Residue replacements in a minibinder against a Sphingobacterium sigma-24 subunit

The target was the RNA polymerase sigma-24 subunit, ECF subfamily, from Sphingobacterium.

Target sequence: MDDRQLLVLFSDVKEGNRQAFSFLYEHTWRRVYDLALAKTRDEAEAKDILQEIYIRLWDKREQLIIQTNLEAYLYRMTKHEIIRRMETSLSVAKKTDIYRLAIDQLSHSLDSSLEAKELRLKWQDEIAKLPEKQRDIYKLHYEQDYSIREIAQEMGVAEQTVKNQLVTANRKIRMVMEASLLFYVLTLYN

Starting binder sequence: SEEERRLAALRERFKELKDEVMELYGRGELTPNLIRQYLRQALSVIKEILEVKNGGKPVSMSQVLKSILSVPPGASVDALEVKPDDDD

Structure prediction before any mutation:
Amino acid sequence: MDDRQLLVLFSDVKEGNRQAFSFLYEHTWRRVYDLALAKTRDEAEAKDILQEIYIRLWDKREQLIIQTNLEAYLYRMTKHEIIRRMETSLSVAKKTDIYRLAIDQLSHSLDSSLEAKELRLKWQDEIAKLPEKQRDIYKLHYEQDYSIREIAQEMGVAEQTVKNQLVTANRKIRMVMEASLLFYVLTLYN
Amino acid sequence: SEEERRLAALRERFKELKDEVMELYGRGELTPNLIRQYLRQALSVIKEILEVKNGGKPVSMSQVLKSILSVPPGASVDALEVKPDDDD
């Protein structure tokens, strides 16, 4: 189903058409769920995010103005909900995901600024400087989406050891992550 | 109006933060503690800008981060919009 067909469905949803809403859900939910699962690494949380996205879409249907691309809008809603849940969490690992999203966006702004390029290279260099075990755990978790349990099984260590290594790794690269966000924010002009 | 004066003051504070950070960075004096302090200040200024744009209603730090990450680097602070309950 293309985006124009989805926008027509959403027009019906705005009128309160529940069948149109069900059809919209059936054709869009998988990408929302896959994004939520990839970022949270928790099926129960991913399902909660999925429900929250569509409840919000239904509840705010009359106020929403989506003129260009419904799937892009849903994807953005999902990213924002993930960020919101990470901010309310006390977990260091979830705070690191906020910084990684900022670094990813800065990195995808190719040729945006010399500072952004230098910070991306420094971030990669700091990961390379991690002790081999910490670097492997960091990459498995954040780059290959392994759960803490899967890493523990793969490496033959306790889950708490994996958690402690992630905390230590995140602390070591935190300055670069915070600098990356600071410089991204400071690229904004008056 | 009072809103326009508030926004002008906030833009000026943001420019001051930018100038301070860039001067320290150029001198190699931007320490991890200063990075954290300036990041908090920069995010606080943007939060206040978004709250003025939101009719004075509170804006969470999550919404601030979403707004910042929704615009490309180099965009104007005036292009920031309250997210995610707005739209694209």

Every structure and every effect on binding reported here was computed rather than measured.

The M22F/P72N variant was predicted to bind about as well as the starting binder. In the binder's first helix, Phe22 lay against target Phe183 as Met22 had, so one hydrophobic side chain stood in for another. Binder loop position 72 traded a faint contact with target Tyr184 for one with Leu188. The starting binder remained the working design, the base for the next variant.

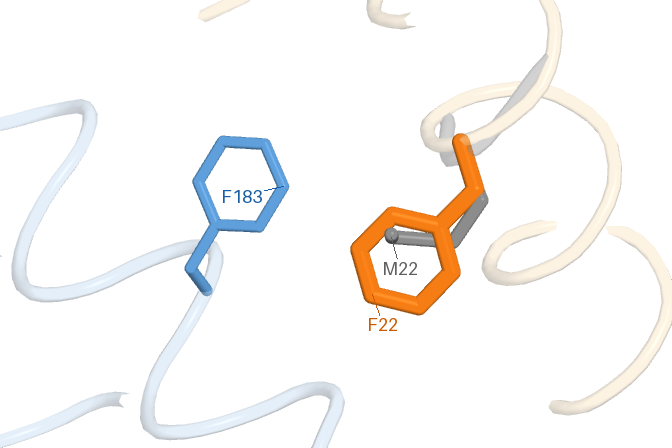
M22F beside target Phe183, with the old side chain in gray, the new one in orange and the target residue in blue. Throughout, dashed lines are the polar contacts of just the one model drawn; the description keeps to bonds found in a majority of the models.

Together, I46Y, S76N and D88V made predicted binding no different. Binder Tyr46 packed on target Val185 and Leu188, which isoleucine had only grazed, and hydrogen-bonded to the Val185 backbone. However, Asn76 lost the serine's hydrogen bond to the backbone of target Tyr189, and in the shifted pose binder Phe14 and Leu80 came away from target Leu188. Val88 merely brushed target Lys39. Gains and losses may have cancelled, and nothing was kept.

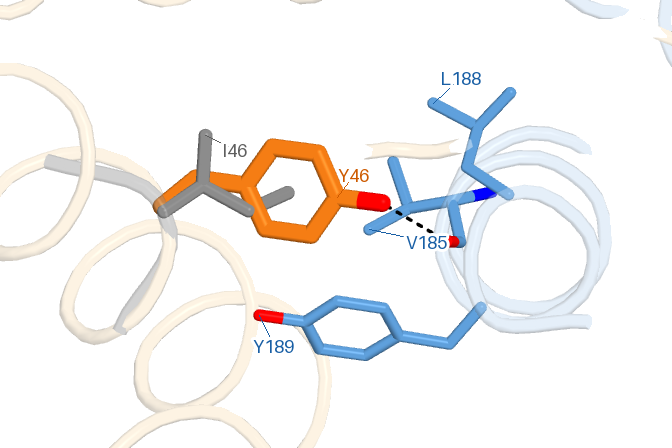
I46Y with target Val185, Leu188 and Tyr189.

Modelled binding after M61K, S76Y and K83S remained comparable. The binder took a different pose, with Tyr76 resting on target Met177 and Leu181, whereas Ser76 had bonded to the backbone of target Tyr189. Binder positions 61 and 83 had no consistent partner before or after. The working design was unchanged.

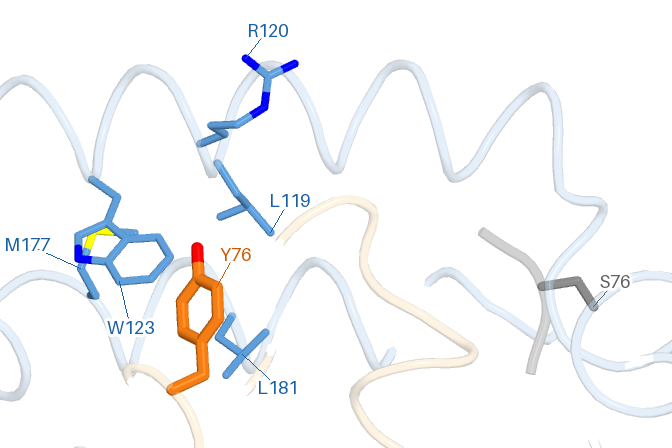
S76Y with target Leu119, Arg120, Trp123, Met177 and Leu181.

The A42L/K66R/I68V variant was predicted to be a stronger binder than the working design. In the binder's second helix, Leu42 packed against target Val185, which alanine had scarcely reached. In the third helix, Val68 kept target Tyr184 but exchanged Val185 for Leu188, while position 66 still made no lasting contact. The pose shifted, adding a hydrogen bond from binder Lys18 to the backbone of target Leu188 and removing some first-helix packing. A better fit around the target's hydrophobic C-terminal helix was a plausible cause, though no replacement was tested alone. All three entered the working design.

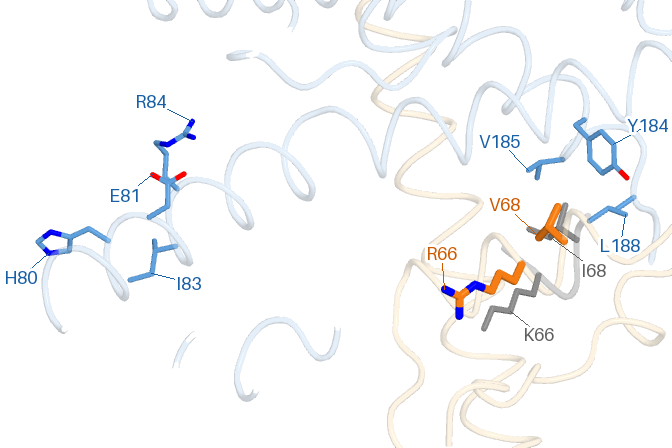
I68V and K66R, with target residues including Glu81, Arg84, Tyr184, Val185 and Leu188.

Y25W with V77L made no appreciable difference to computed binding. Binder Trp25 still lay on target Phe183 but lacked the tyrosine's packing and hydrogen bond with target Glu115. Binder Leu77 did what valine had done, packing on target Leu188 and Tyr189 and pairing backbones with Tyr189. Both sites seemed to have room for a larger side chain of the same kind. Neither replacement was kept.

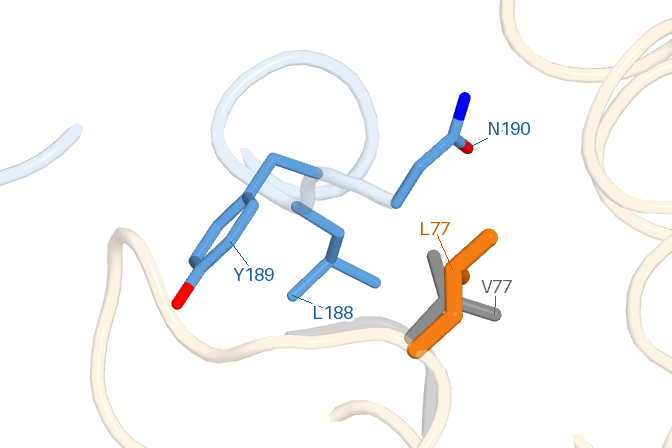
V77L with target Leu188, Tyr189 and Asn190.

Predicted binding after V21A and P73R improved greatly. Binder Pro73 had rested on target Ser109, Tyr184 and Thr187. Arg73 formed a salt bridge with target Glu118, a hydrogen bond to Tyr184 and a backbone hydrogen bond to Glu115, and packed against the latter two. Binder Ala21 kept only a trace of the valine's contact with target Leu186. As the pose shifted, binder Leu39 and Leu43 reached target Ile98, and binder Met61 reached target Thr96. A long, positive side chain suited this acidic patch and offered the likelier explanation, but the smaller residue at 21 may have helped the binder settle. Both replacements were carried forward.

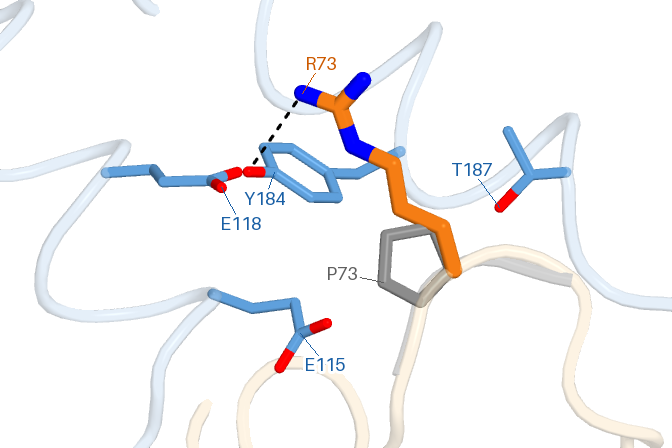
P73R with target Glu115, Glu118, Tyr184 and Thr187.

The A9V/L39R variant was predicted to be a much weaker binder than the working design. Binder Leu39 had sat among target Ile98, Glu178, Leu181 and Leu182. Arg39 lost Ile98 and formed salt bridges with target Glu87 and Glu178, while binder Arg36 lost its own bridge to Glu178. Val9 gave up the alanine's glancing contact with target Arg41. The new bridges probably did not repay the cost of putting a charge in a largely nonpolar site. The variant was dropped.

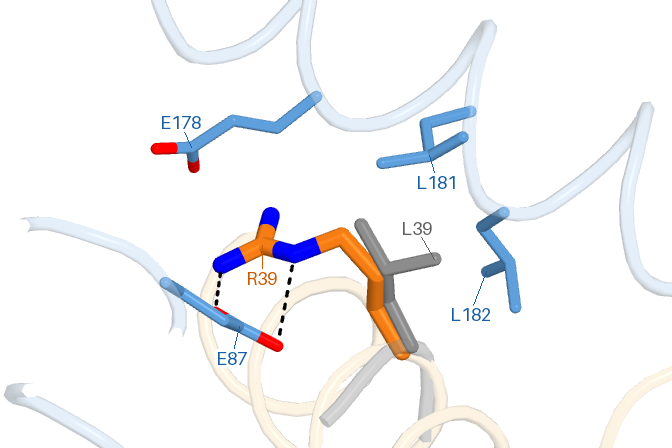
L39R with target Glu87, Glu178, Leu181 and Leu182.

Q41L, L43A and V77A made modelled binding far weaker. Binder Ala43 hardly reached target Ile98, on which leucine had packed. Ala77 lost the valine's packing on target Leu188 and Tyr189 along with its backbone hydrogen bond, and position 41 lost a light contact with target Met86. Shortening two hydrophobic side chains was the probable cause, although their shares could not be separated. None was retained.

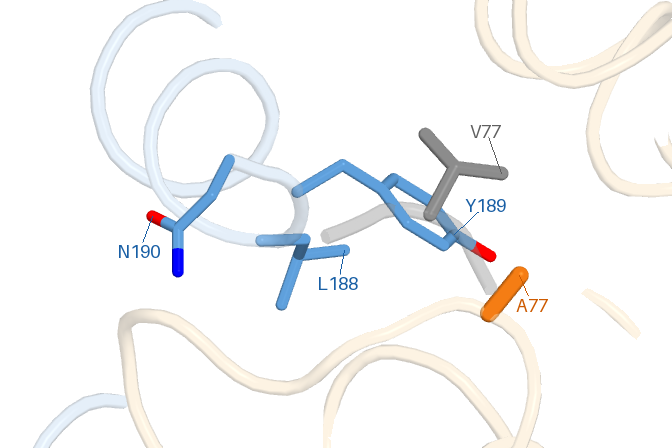
V77A with target Leu188, Tyr189 and Asn190.

After Y25F, A75V and L80K, computed binding stayed comparable. Binder Phe25 packed on target Phe183 as tyrosine had, suggesting that the hydroxyl was dispensable. Val75 lost the alanine's backbone bond to target Tyr189, and Lys80 lost a marginal contact with target Leu188. New packing in the shifted pose, including binder Phe14 on target Tyr189, may have offset the hydrogen bonds lost here and elsewhere. The working design stood.

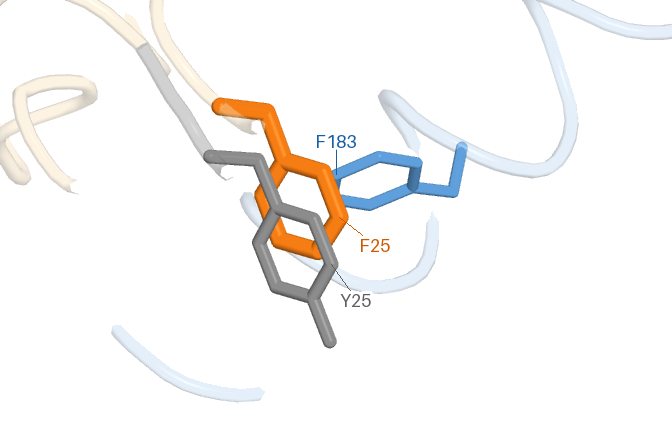
Y25F with target Phe183.

The L39S/R40K/A75T variant was a far weaker binder in the prediction. It could not be placed reliably on the target, so its contacts were unknown. Previously, binder Leu39 had filled the site beside target Ile98 and Leu182, Arg40 had lain near the like-charged target Lys95, and Ala75 had paired backbones with target Tyr189. Since R40K preserved the charge and position 75 had accepted valine, the small, polar serine was the main suspect. The variant was set aside.

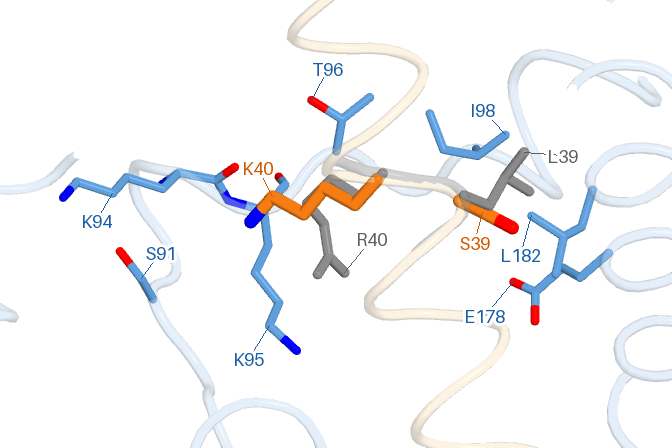
L39S and R40K, with target residues including Lys95, Ile98, Glu178 and Leu182.

A21L, A75W and S76V made predicted binding much weaker. In the working design, Ala21 and Ser76 only skimmed target Leu186 and Tyr189, respectively, and Ala75 bonded to that tyrosine backbone to backbone. Added bulk may have crowded the interface, but the variant gave no trustworthy pose in which to check this. It was not kept.

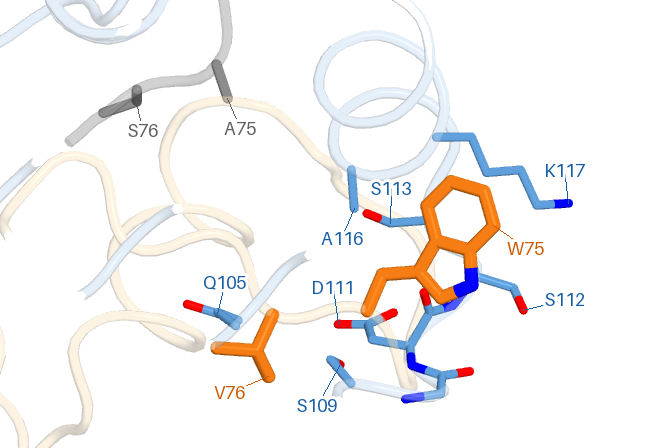
A75W and S76V, with target residues including Gln105, Ser109, Asp111 and Ser113.

Modelled binding after Q41E and K83I remained much the same. Binder Glu41 lost the glutamine's slight contact with target Met86, and Ile83 gave up the lysine's salt bridge with target Asp111. That bridge apparently contributed little, as is common for ion pairs on flexible loops. The working design did not change.

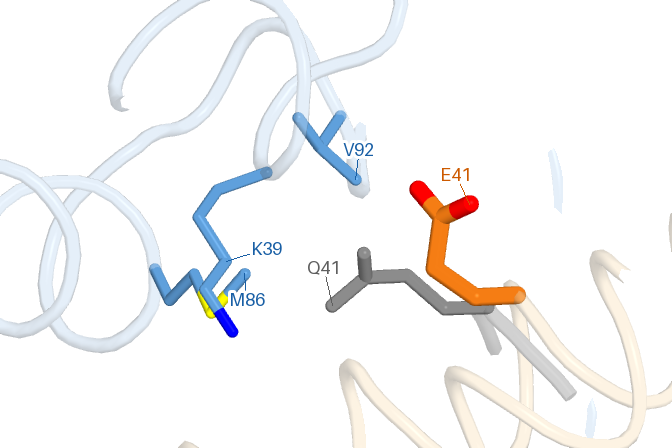
Q41E with target Lys39, Met86 and Val92.

The R13F/P72G variant was predicted to bind more weakly than the working design. Binder Arg13 had hydrogen-bonded to the backbone of target Lys39 and packed on Lys39 and Arg41. Phe13 lay against target Lys39, Ile82, Ile83 and Met86, but its ring could not supply that bond. Binder Gly72, like the proline, made only fleeting contacts. Either the lost bond or a looser loop could have outweighed the new packing, and neither replacement was adopted.

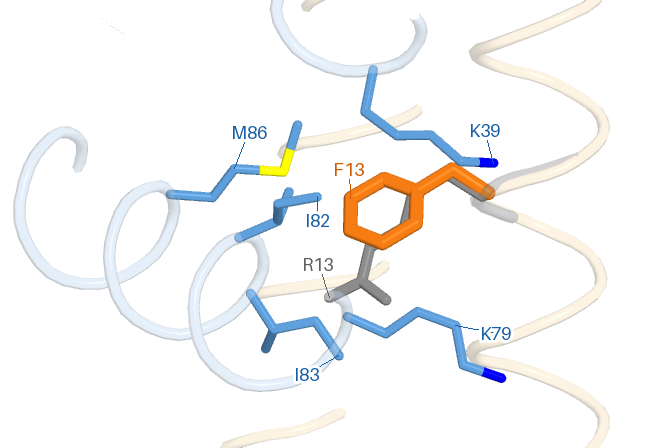
R13F with target Lys39, Lys79, Ile82, Ile83 and Met86.

E20N, L65M and P72L made computed binding far weaker. No dependable pose emerged. In the working design, Glu20 formed a salt bridge with target Lys39, Leu65 packed on target Leu101, and Pro72 grazed target Glu115. The variant removed a charge, a branched side chain and a backbone restraint at once, so the cause stayed unresolved. It was discarded.

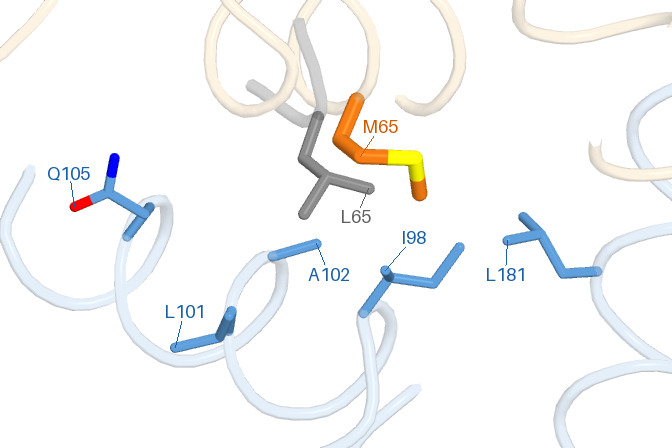
L65M with target Ile98, Leu101, Ala102, Gln105 and Leu181.

Predicted binding after K18A, L39N and V77T deteriorated sharply. Binder Ala18 lost the lysine's hydrogen bonds to the backbone of target Leu186 and Leu188. Asn39 bonded to the backbone of target Glu178 and Leu182 but no longer packed on Ile98 or Glu178. Thr77, shaped like valine but polar, lost its hold on target Tyr189 and barely met Leu188. The bridge from binder Arg73 to target Glu118 also disappeared. The new hydrogen bonds seemingly could not cover these losses, and the working design was retained.

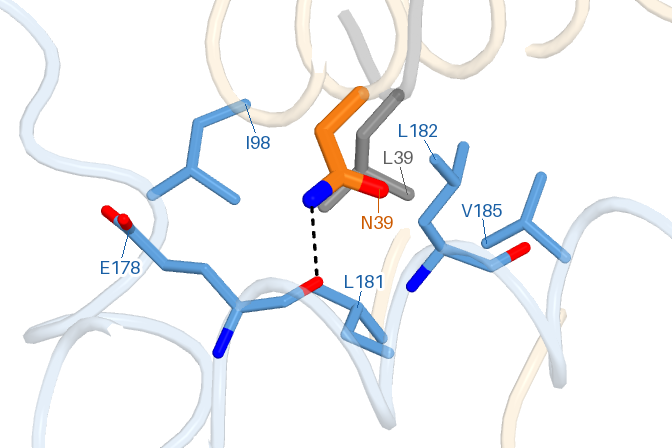
L39N with target Ile98, Glu178, Leu181, Leu182 and Val185.

The Q41E/E81P variant was no different from the working design in predicted binding. Binder Glu41 again left target Met86, and position 81 had no regular partner as either residue. Binder Gly74 gained a backbone pairing with target Thr187, while binder Val77 stopped packing on target Tyr189. Both replaced positions appeared peripheral, and neither replacement was kept.

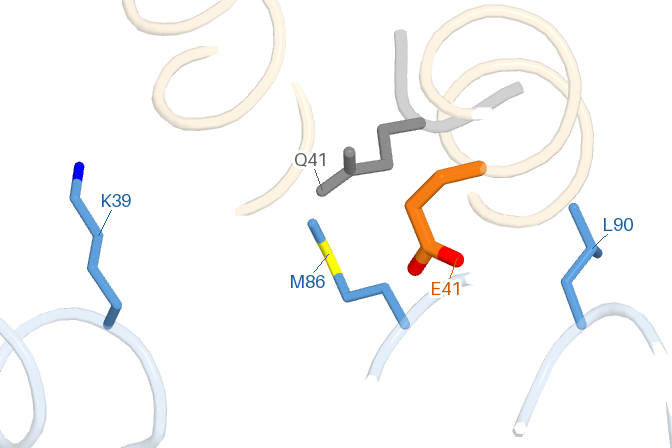
Q41E with target Lys39, Met86 and Leu90.

L30Y, I46L and M61F made modelled binding much weaker. Binder Met61 had nestled against target Thr96, Ile98 and Leu101, whereas Phe61 found no stable contact, and binder Leu39 also lost target Ile98. Tyr30 packed more fully on target Phe183 than leucine had, and position 46 stayed at the edge of target Val185 and Leu188. The contacts pointed to position 61, where a rigid ring may not have fitted the space taken by flexible methionine. The variant was dropped.

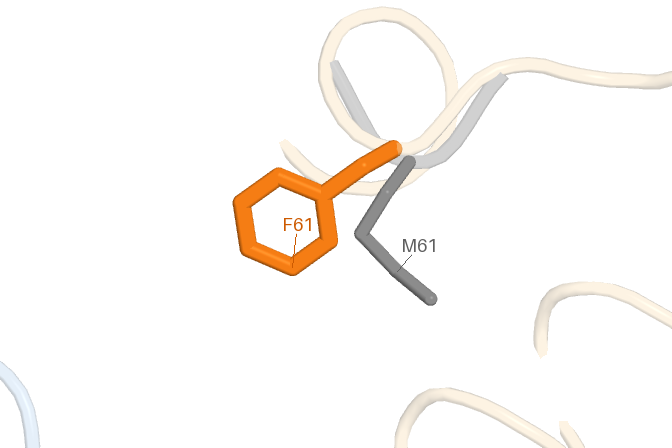
M61F, with no target residue near enough to be drawn.

Computed binding after Q41M and P72N remained comparable. Binder Met41 packed on target Met86, which glutamine had only brushed, while Asn72 stayed as loosely engaged as proline near target Glu115. Backbone hydrogen bonds to target Gln105 and Ser113 appeared, but binder Arg73 lost its packing on target Tyr184 and binder Gly74 its bond to target Thr187. These changes may have balanced, and neither replacement was carried forward.

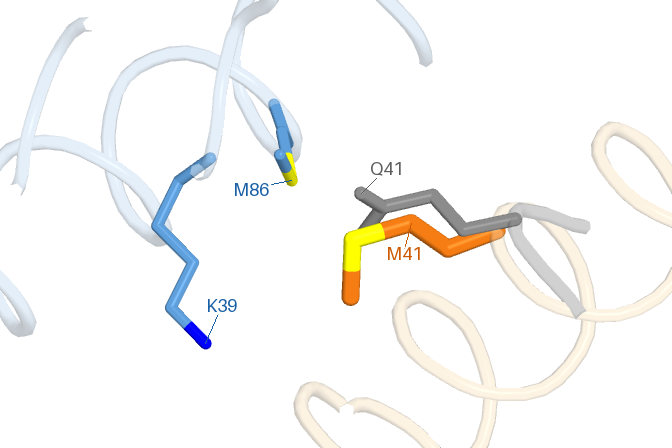
Q41M with target Lys39 and Met86.

The best design overall carried V21A, A42L, K66R, I68V and P73R. It was predicted to bind far more strongly than the starting binder, with a confidently modelled interface.

Final binder sequence: SEEERRLAALRERFKELKDEAMELYGRGELTPNLIRQYLRQLLSVIKEILEVKNGGKPVSMSQVLRSVLSVPRGASVDALEVKPDDDD

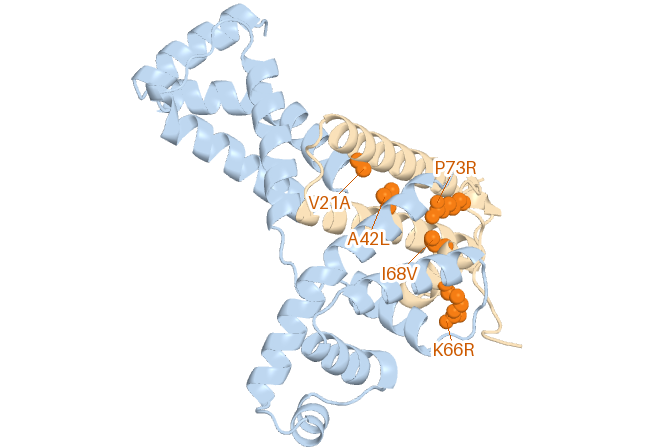
The final complex, with the target in pale blue, the binder in pale orange and the side chains that differ from the start as orange spheres.

The predictions favored a binder that covered the target's hydrophobic C-terminal stretch, Leu181 to Tyr189, and the patch around Ile98 and Leu101. Binder Leu39 spanned both. Binder Phe14, Leu42, a ring at 25 and valine or leucine at 77 served the first, while Leu43, Met61 and Leu65 served the second. Around this core, the favored design placed Arg73 by target Glu115 and Glu118, Arg13 and Glu20 by target Lys39, and Lys18 against the target's C-terminal backbone. The backbone of binder residues 75 and 77 paired with that of target Tyr189.

Because replacements always came in groups, lessons about single positions remained inferences. Binder positions 25 and 83 tolerated the changes tried, as did 41 with glutamate or methionine, but none brought a predicted gain. The predictions argued against charged or polar residues at 39, alanine at 18 or 43, alanine or threonine at 77, and phenylalanine at 13 or 61. They favored keeping the hydrophobic sites filled with aliphatic side chains, even where a polar one offered a new hydrogen bond or salt bridge.